The target is a carrier domain-containing protein from Kibdelosporangium phytohabitans.

Target sequence, possibly a single domain: MTETLDKRVVTETVAATARMICAEQPDVPEPNSVADLDSFSMVQIILELENIYHVRLLESLEEFDGAEFSELADIIVESAARNQNMG

Starting nanobody, numbered sequentially along the chain: QVQLQESGGGLVQPGGSLRLSCAASGFTATVFARGWFRQAPGKEREFVAASQILTGATNYADSVKGRFTISTDNAKNTVYLQMNSLNSGDTAVYYCAASKILFGVPDGLEEYKYWGQGTQVTVSS

Folding the sequences together gives this model.
């Protein structure tokens, strides 16, 4: 079953995923935004989000310049919508 | 929004060695490769070496293979270039560069978005 994603819910999931990933790393502070992340954490977070939402996000990082979790959520919502509309 | 600061340049005799350092600061969440380019007087800026942050994979220009070694300290957001067996052809301004390209180890100027100010390396007796 595929449903339209709610950006607010996706943003909360992004933030929760980021907190979870960073909490597992020694000496990594809790992130409040994408700008707080290092590139190792960023990729781990993106891979987890790909699993949650069944979308491909890694290639989007090349062009991603956003600092906020909500901007990452935009990519997820857009990618999921694109997958539903393929054809 | 990424700042790159090179150090370690200077004057060295032929056959000598230098180690360049480049520290990155600012927003690095989507920086996935770091490396070095150089520009000699009257020439185009050219690729020297780069390392992929996530995999540790490296890429070297043919002219420096076996003489130069790139290494990283990811905890300090720092990349190093150990330059051995230097000759006059290595005289150039060396630039640190950072790329958002996630896959592979890019060697093209257009693939690197962030650049340091450069550090002069002069090989002369």
């Amino acid at each position: 079953m595929t449903e339209t994603l709610d950006k607010r819910v996706v943003t909360e999931t992004v933030a929760a995923t980021a907190r979870m990933i960073c909490a597992e790393q020694p000496d990594v502070p809790e992130p409040n935004s994408v700008a707080d992340l290092d590139s190792f954490s960023m990729v781990q977070i993106i891979l987890e989000l790909e699993n949650i939402y069944h979308v491909r996000l890694l290639e989007s990082l090349e062009e991603f310049d956003g600092a906020e979790f909500s901007e990452l959520a935009d990519i997820i919502v857009e990618s999921a919508a694109r997958n539903q509309n393929m054809g | 929004q990424v700042q790159l600061q090179e150090s370690g340049g200077g004057l060295v005799q032929p056959g000598g060695s230098l180690r360049l350092s480049c520290a990155a600061s600012g927003f690095t969440a989507t920086v996935f490769a770091r490396g070095w380019f150089r520009q000699a007087p009257g020439k185009e800026r050219e690729f020297v070496a780069a390392s992929q942050i996530l995999t540790g994979a490296t890429n070297y220009a043919d002219s420096v293979k076996g003489r130069f070694t790139i290494s990283t300290d990811n905890a300090k957001n720092t990349v190093y270039l150990q330059m051995n067996s230097l000759n006059s052809g290595d005289t150039a301004v060396y630039y640190c560069a950072a790329s958002k390209i996630l896959f592979g180890v890019p060697d093209g100027l257009e693939e690197y978005k962030y650049w340091g100010q450069g550090t002069q390396v002069t090989v002369s007796s």

None of these binders has been made or tested; all structures and binding effects are predictions.

## Step 1: Q52I and F103L

In the starting design, our first reference, Gln52 in CDR2 has no lasting target contact, while Phe103 in CDR3 rests on target Leu58 and Glu59. In what direction, if any, would Q52I with F103L move binding?

Result: Downward, by prediction, so the reference stays. Ile52 also finds no partner, and Leu103 only grazes target Glu62. This step alone cannot show which mutation is responsible.

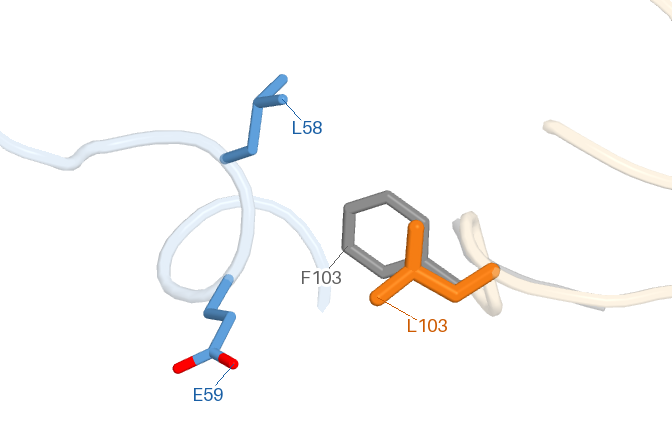
F103L beside target Leu58 and Glu59, with the old side chain gray, the new one orange and target residues blue. Throughout, dashed lines are the polar contacts of just the one model drawn; the text counts only contacts that most of the models share.

## Step 2: V31G and L54Y

The backbone of Val31 in CDR1 hydrogen-bonds to target Ser39, and Leu54 in CDR2 lies against target Phe40 and Val43. Is the V31G/L54Y variant predicted to bind more strongly?

Result: No, it appears to bind far more weakly and is dropped. It cannot be reliably placed on the target. Glycine may loosen CDR1, or tyrosine may crowd a nonpolar patch.

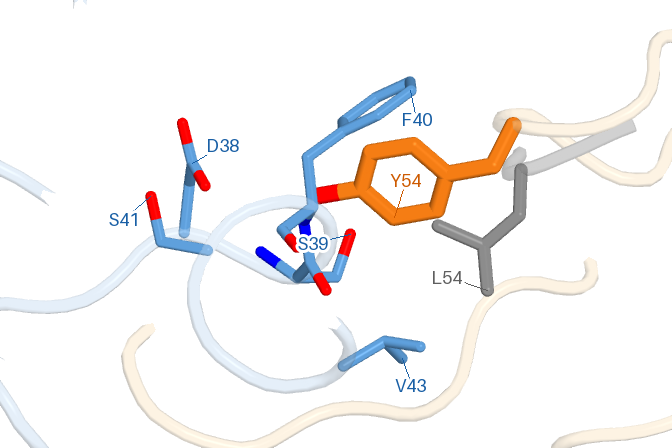
L54Y, overlaid on the reference pose, near target Ser39, Phe40 and Val43.

## Step 3: A29G and L102Y

Ala29 in CDR1 touches target Leu37 and Met42, and Leu102 in CDR3 touches target Leu58. How does the A29G/L102Y variant fare against the reference?

Result: It is predicted to fare far worse and is set aside. Its binding position is uncertain. Losing alanine's methyl group and adding a bulky ring are both plausible causes.

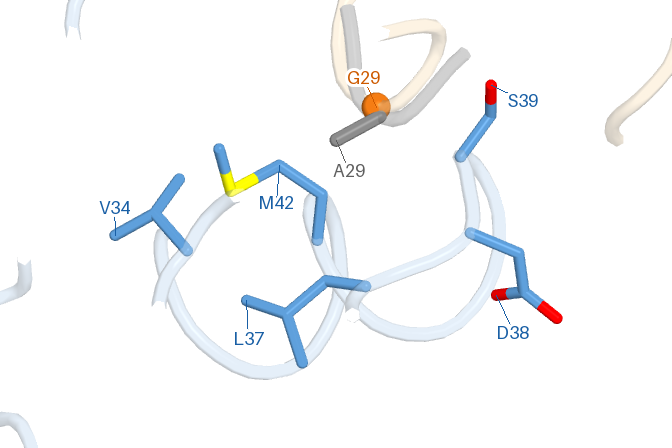
A29G near target Val34, Leu37 and Met42.

## Step 4: T28V

Thr28 in CDR1 only brushes target Leu37 and Ser39. Does T28V reduce the binder's hold?

Result: No, the predicted hold is about the same, and the reference stands. Val28 brushes those residues and target Asp38. Exchanging a hydroxyl for a methyl probably matters little where contact is so light.

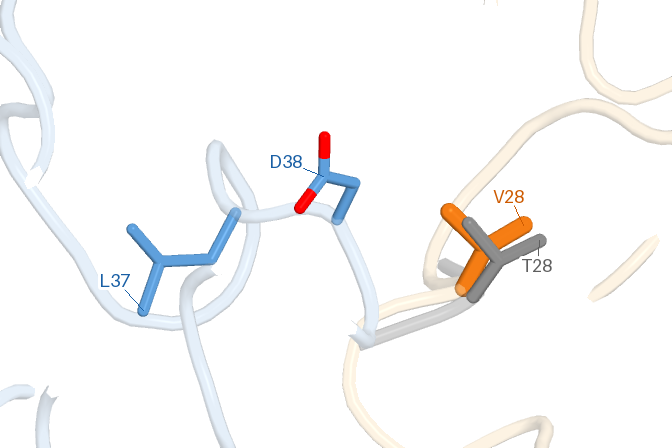
T28V beside target Leu37 and Asp38.

## Step 5: I101L and L102I

In CDR3, Ile101 grazes target Glu62 and Leu102 rests on target Leu58. If we swap in I101L and L102I, does the binder hold on any differently?

Result: Not really; predicted binding is similar, and neither is kept. Leu101 settles against target Glu62, Ile102 retains its partner, and binder Phe27 reaches target Gly66. Added contact need not improve a design.

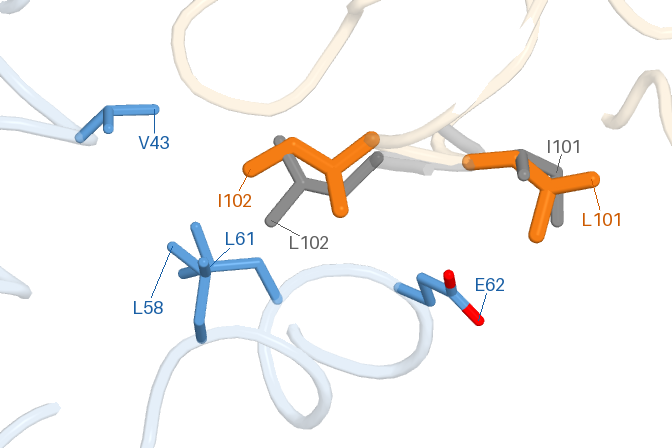
I101L and L102I near target Leu58, Leu61 and Glu62.

## Step 6: F103L

Binder Phe103 lies against target Leu58 and Glu59. Which way, if any, would F103L alone move binding?

Result: Predicted binding stays put, as does the reference. Leu103 merely skims target Glu62, so the ring seems dispensable here. The loss in step 1 therefore probably involves Q52I, although contacts do not explain it.

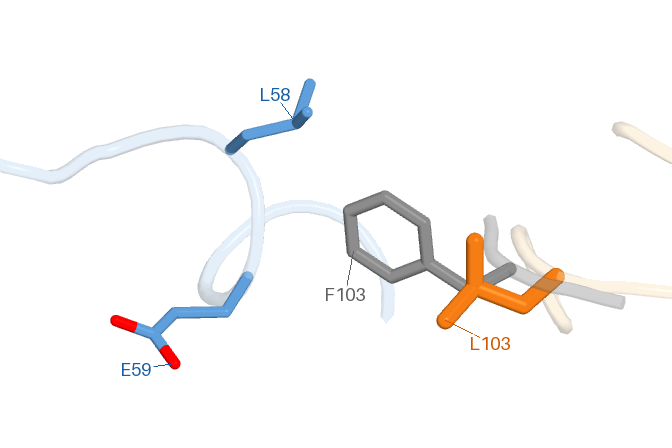
F103L beside target Leu58 and Glu59.

## Step 7: T28V and R34M

In CDR1, Thr28 brushes target Leu37 and Ser39, while Arg34 has no persistent target contact. Is the T28V/R34M variant predicted to bind more strongly?

Result: Yes, it appears to, and it becomes the reference. Val28 adds a light touch on target Asp38, and Met34 stays off the interface. Binder Lys100 and Lys113 lose their salt bridges to target Asp65, and binder Phe103 leaves target Leu58. Since T28V alone changes little, R34M probably contributes, perhaps by influencing loop shape. The contacts do not explain the gain.

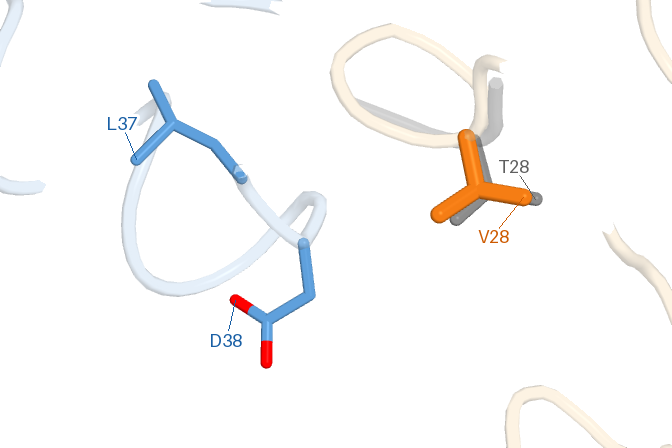
T28V next to target Leu37 and Asp38.

## Step 8: T30A and I101V

Thr30 in CDR1 lightly touches target Met42, Leu61 and Phe64, and binder Ile101 now rests on target Glu62. How does T30A with I101V compare with the reference?

Result: It fares far worse in the prediction and is discarded. Ala30 grazes only target Leu61, Val101 scarcely reaches target Glu62, and binder Leu54 loses target Val43. Both side chains shrink, so either may leave a gap.

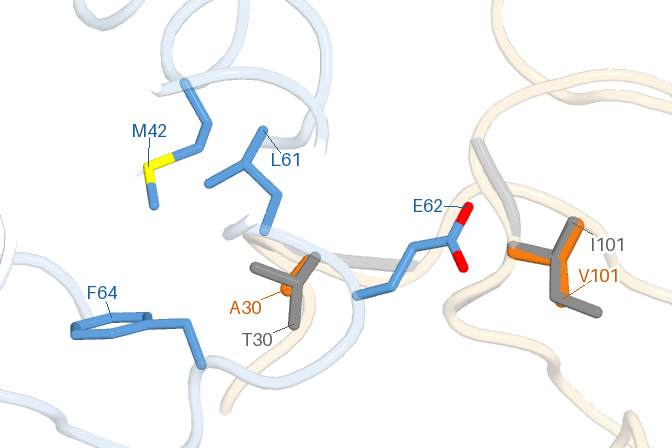
T30A and I101V with target Met42, Leu61, Glu62 and Phe64.

## Step 9: V31G and F32S

In CDR1, Val31 bonds through its backbone to target Ser39, and Phe32 sits against target Ser39, Val43 and Leu61. Do V31G and F32S weaken the hold?

Result: Yes, the predicted hold is greatly reduced, and the reference stays. No dependable binding arrangement emerges. Serine probably cannot replace the ring's nonpolar surface, but V31G, shared with step 2, may also be responsible.

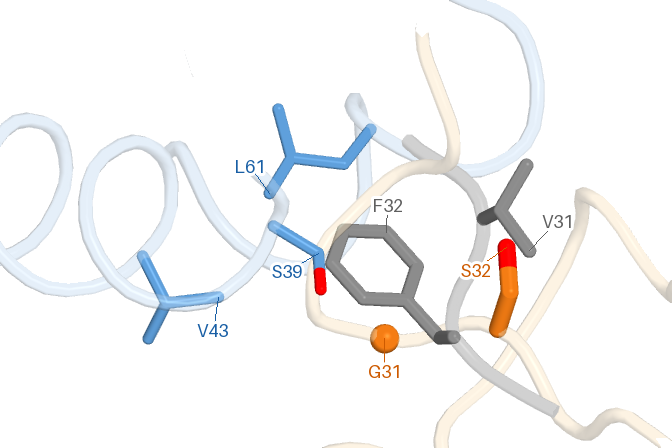
V31G and F32S, overlaid on the reference pose, with target Ser39, Val43 and Leu61.

## Step 10: K100Q

Lys100 in CDR3 hydrogen-bonds to the backbone of target Phe64. With K100Q swapped in, does the binder hold on any differently?

Result: Yes, it is predicted to hold on better, and K100Q joins the reference. Gln100 bonds to the backbone of target Leu61 and Phe64 and lies against Glu62. Binder Phe103 also gains a backbone hydrogen bond to target Glu62. Glutamine's amide both donates and accepts hydrogen bonds, which probably suits exposed backbone better than lysine's donor-only tip.

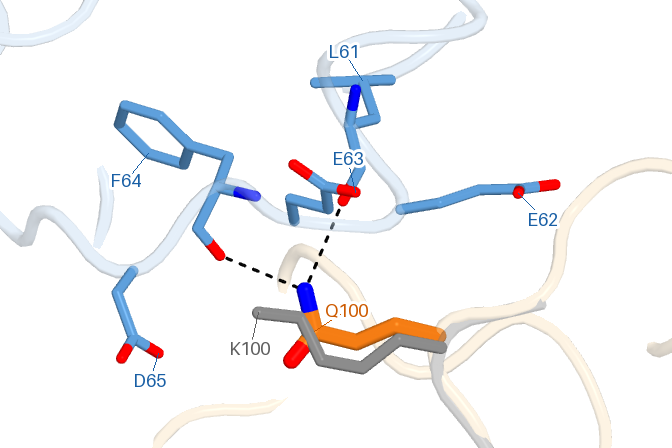
K100Q alongside target Leu61 through Asp65.

## Step 11: T30L and I101K

Binder Thr30 skims target Met42, Leu61 and Phe64, while binder Ile101 now just reaches target Glu62. In what direction, if any, would T30L with I101K move binding?

Result: Upward, by prediction, and both are carried forward. Leu30 nestles against target Met42 and Phe64, binder Ala29 gains target Val34, and Lys101 only grazes target Glu62. Leucine filling a hydrophobic site is a likely explanation, though the mutations are not separated here.

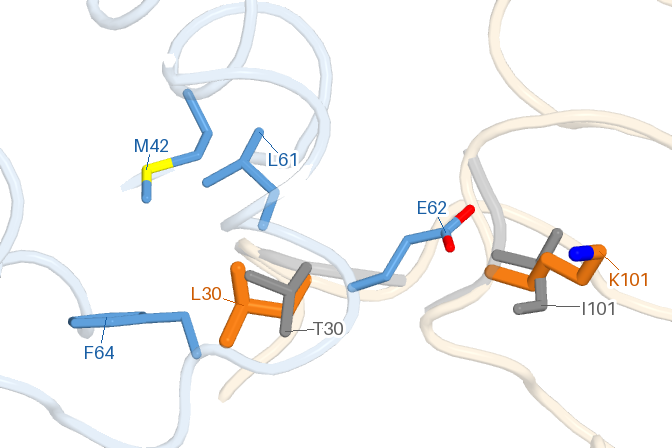
T30L and I101K with target Met42, Leu61, Glu62 and Phe64.

## Step 12: G104E

Gly104 in CDR3 has no regular contact with the target. Is the G104E variant predicted to bind more strongly?

Result: No, it appears comparable and is not adopted. Glu104 also stays clear of the target, so its charge probably faces solvent.

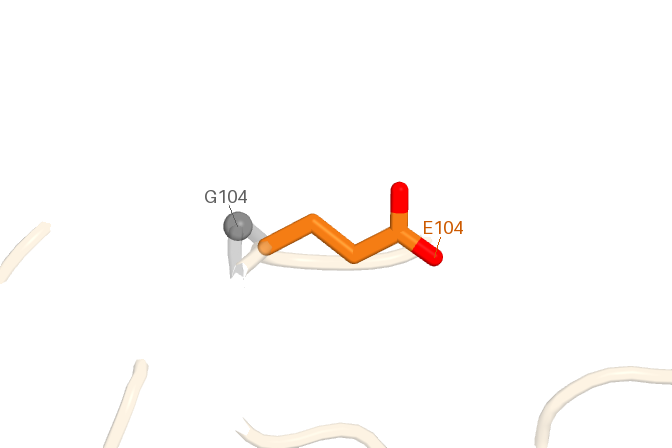
G104E, with no target residue close enough to draw.

## Step 13: F32W

Binder Phe32 rests on target Ser39, Val43 and Leu61. How does F32W fare against the reference?

Result: It is predicted to fare far worse, so phenylalanine stays. Trp32 keeps the same partners and adds a hydrogen bond to the backbone of target Ser39, so contacts do not account for the loss. The larger ring may strain a snug fit.

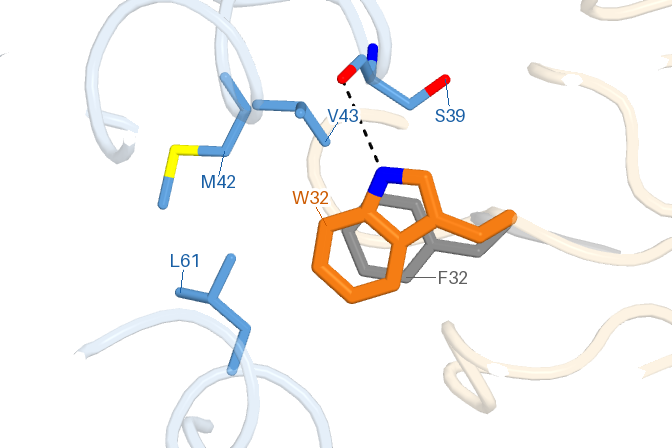
F32W among target Ser39, Met42, Val43 and Leu61.

## Step 14: V28G and L30G

Binder Val28 brushes target Leu37, Asp38 and Ser39, and binder Leu30 presses on target Met42 and Phe64. Do V28G and L30G reduce the hold?

Result: Yes, the predicted hold falls sharply, and both are dropped. The variant has no clear placement on the target. The glycines remove nonpolar surface and may also make CDR1 too flexible.

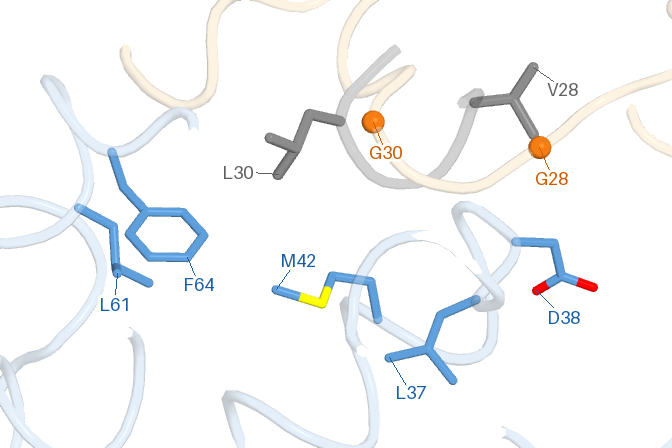
V28G and L30G near target Leu37, Asp38, Met42 and Phe64.

## Step 15: F27L

Phe27 in CDR1 covers target Val34, Ala35, Gly66 and Ala67. If we swap in F27L, does the hold change?

Result: Not really; the computed hold is much as before, and Phe27 stays. Leu27 keeps all those partners except Gly66. Binder Ala29 trades target Val34 for Met42, while binder Leu30 and Leu102 lose packing on target Met42 and Glu62, respectively. A smaller hydrophobic side chain apparently suffices.

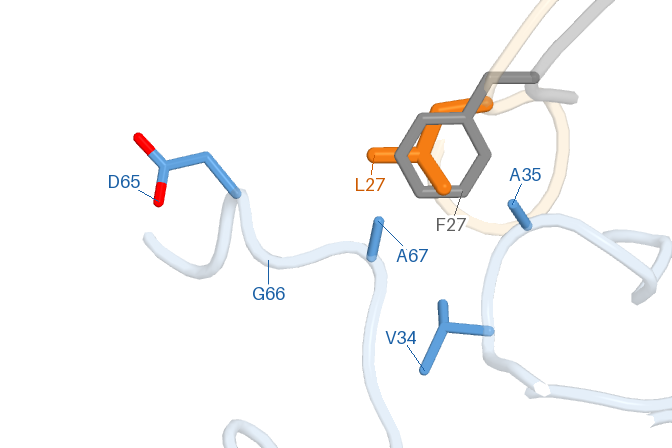
F27L by target Val34, Ala35, Gly66 and Ala67.

## Step 16: L30E

Binder Leu30 sits against target Met42 and Phe64. Which way, if any, would L30E move binding?

Result: Steeply downward, by prediction, so leucine stays. The model cannot settle on a bound arrangement. Burying a carboxylate among nonpolar side chains is probably costly, and nearby acidic target residues may repel it.

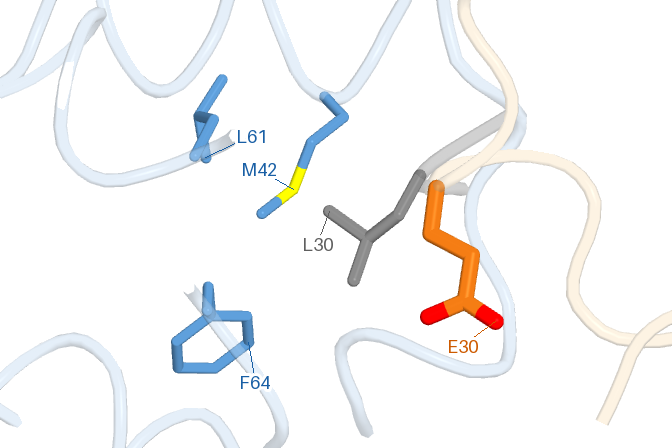
L30E, overlaid on the reference pose, with target Met42, Leu61 and Phe64.

## Step 17: L54V and L102I

Binder Leu54 touches target Ser39, Phe40 and Val43. Binder Leu102 touches target Leu58 and Glu62, with a backbone hydrogen bond to the latter. Is the L54V/L102I variant predicted to bind more strongly?

Result: No, it appears comparable, and the reference stands. Val54 gives up only target Ser39, and Ile102 preserves leucine's contacts. Binder Lys101 settles onto target Glu62, while binder Leu30 loses target Met42. Both mutated sites seem to tolerate similar aliphatic side chains.

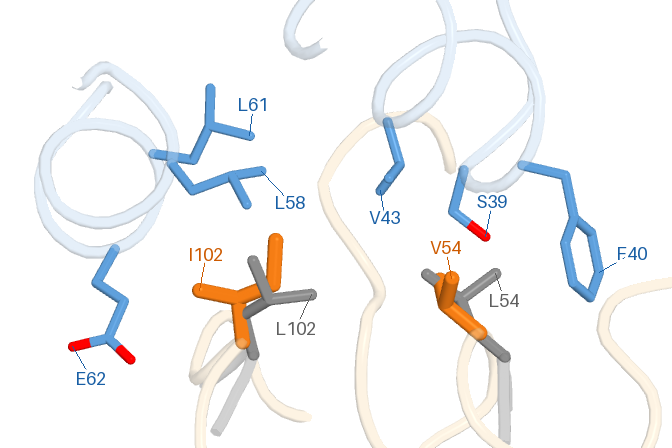
L54V and L102I with target Phe40, Val43, Leu58 and Glu62.

## Step 18: Q100K and K101R

Binder Gln100 bonds to the backbone of target Leu61 and Phe64 and rests on Glu62, which binder Lys101 grazes. How does Q100K with K101R fare against the reference?

Result: It is predicted to fare far worse and is rejected. Arg101 forms a salt bridge with target Glu62, but Lys100 keeps only the bond to target Phe64. Given step 10, losing glutamine probably contributes; arginine's own effect is unknown.

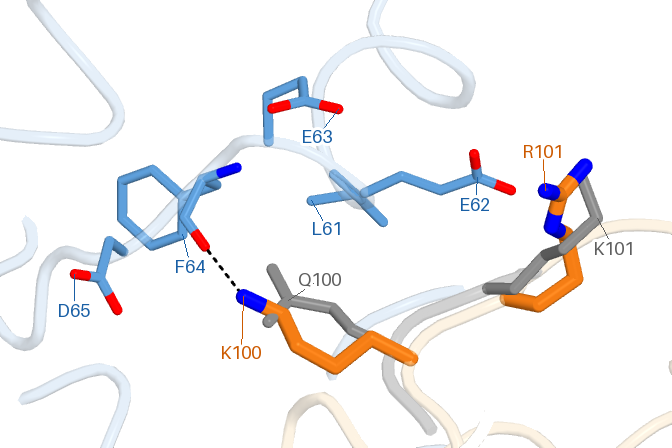
Q100K and K101R alongside target Leu61 through Asp65.

## Step 19: L30K

Binder Leu30 lies on target Met42 and Phe64. Does L30K reduce the hold?

Result: Yes, the predicted hold is reduced, and leucine is retained. Lys30 bonds to the backbone of target Leu61, Glu62 and Phe64 and leans on Glu62 and Phe64, but leaves Met42. Binder Gln100 loses its bond to target Leu61, binder Phe27 loses target Gly66, and binder Ala29 shifts from target Val34 to Met42. Lysine's long chain may partly substitute for leucine while its charged tip competes with Gln100.

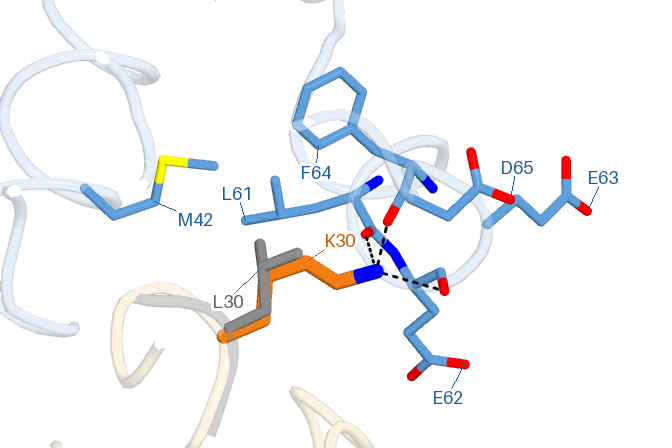
L30K with target Met42 and Leu61 through Asp65.

## The resulting design

The best design comes from step 11 and carries T28V, T30L, R34M, K100Q and I101K. It is predicted to bind far better than the start, with a confidently modelled interface.

Final sequence: QVQLQESGGGLVQPGGSLRLSCAASGFVALVFAMGWFRQAPGKEREFVAASQILTGATNYADSVKGRFTISTDNAKNTVYLQMNSLNSGDTAVYYCAASQKLFGVPDGLEEYKYWGQGTQVTVSS

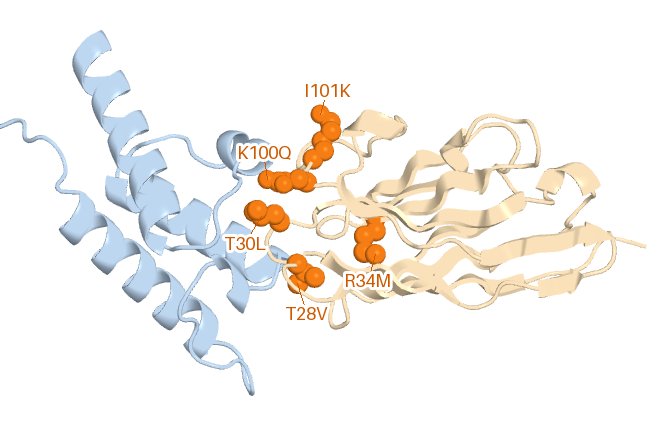
The whole final complex, with the target pale blue, the binder pale orange and side chains that differ from the start as orange spheres.

## What the predictions favor

In CDR1, the predictions favor hydrophobic side chains of suitable size. Binder Leu30 fits against target Met42 and Phe64, and binder Phe32 against target Val43 and Leu61. Position 27 accepts phenylalanine or leucine over target Val34 and Ala35. The backbones of binder Ala29 and Val31 add hydrogen bonds to target Leu37 and Ser39, respectively.

In CDR2, leucine or valine at 54 covers target Phe40 and Val43. In CDR3, glutamine is favored over lysine at 100, where it bonds to the backbone of target Leu61 and Phe64. Leucine or isoleucine at 102 meets target Leu58, while 103 tolerates leucine and 104 glutamate. Away from the interface, binder Met34 appears preferable to arginine, at least alongside Val28, and Gln52 seems worth keeping.

The predictions disfavor either charge at binder position 30 and tryptophan at 32. Every variant that puts glycine into CDR1 also fares far worse, though each carries a second mutation. An added hydrogen bond or salt bridge does not by itself improve predicted binding, so the favored designs preserve the nonpolar fit of CDR1 and the bonds from Gln100 to the target backbone.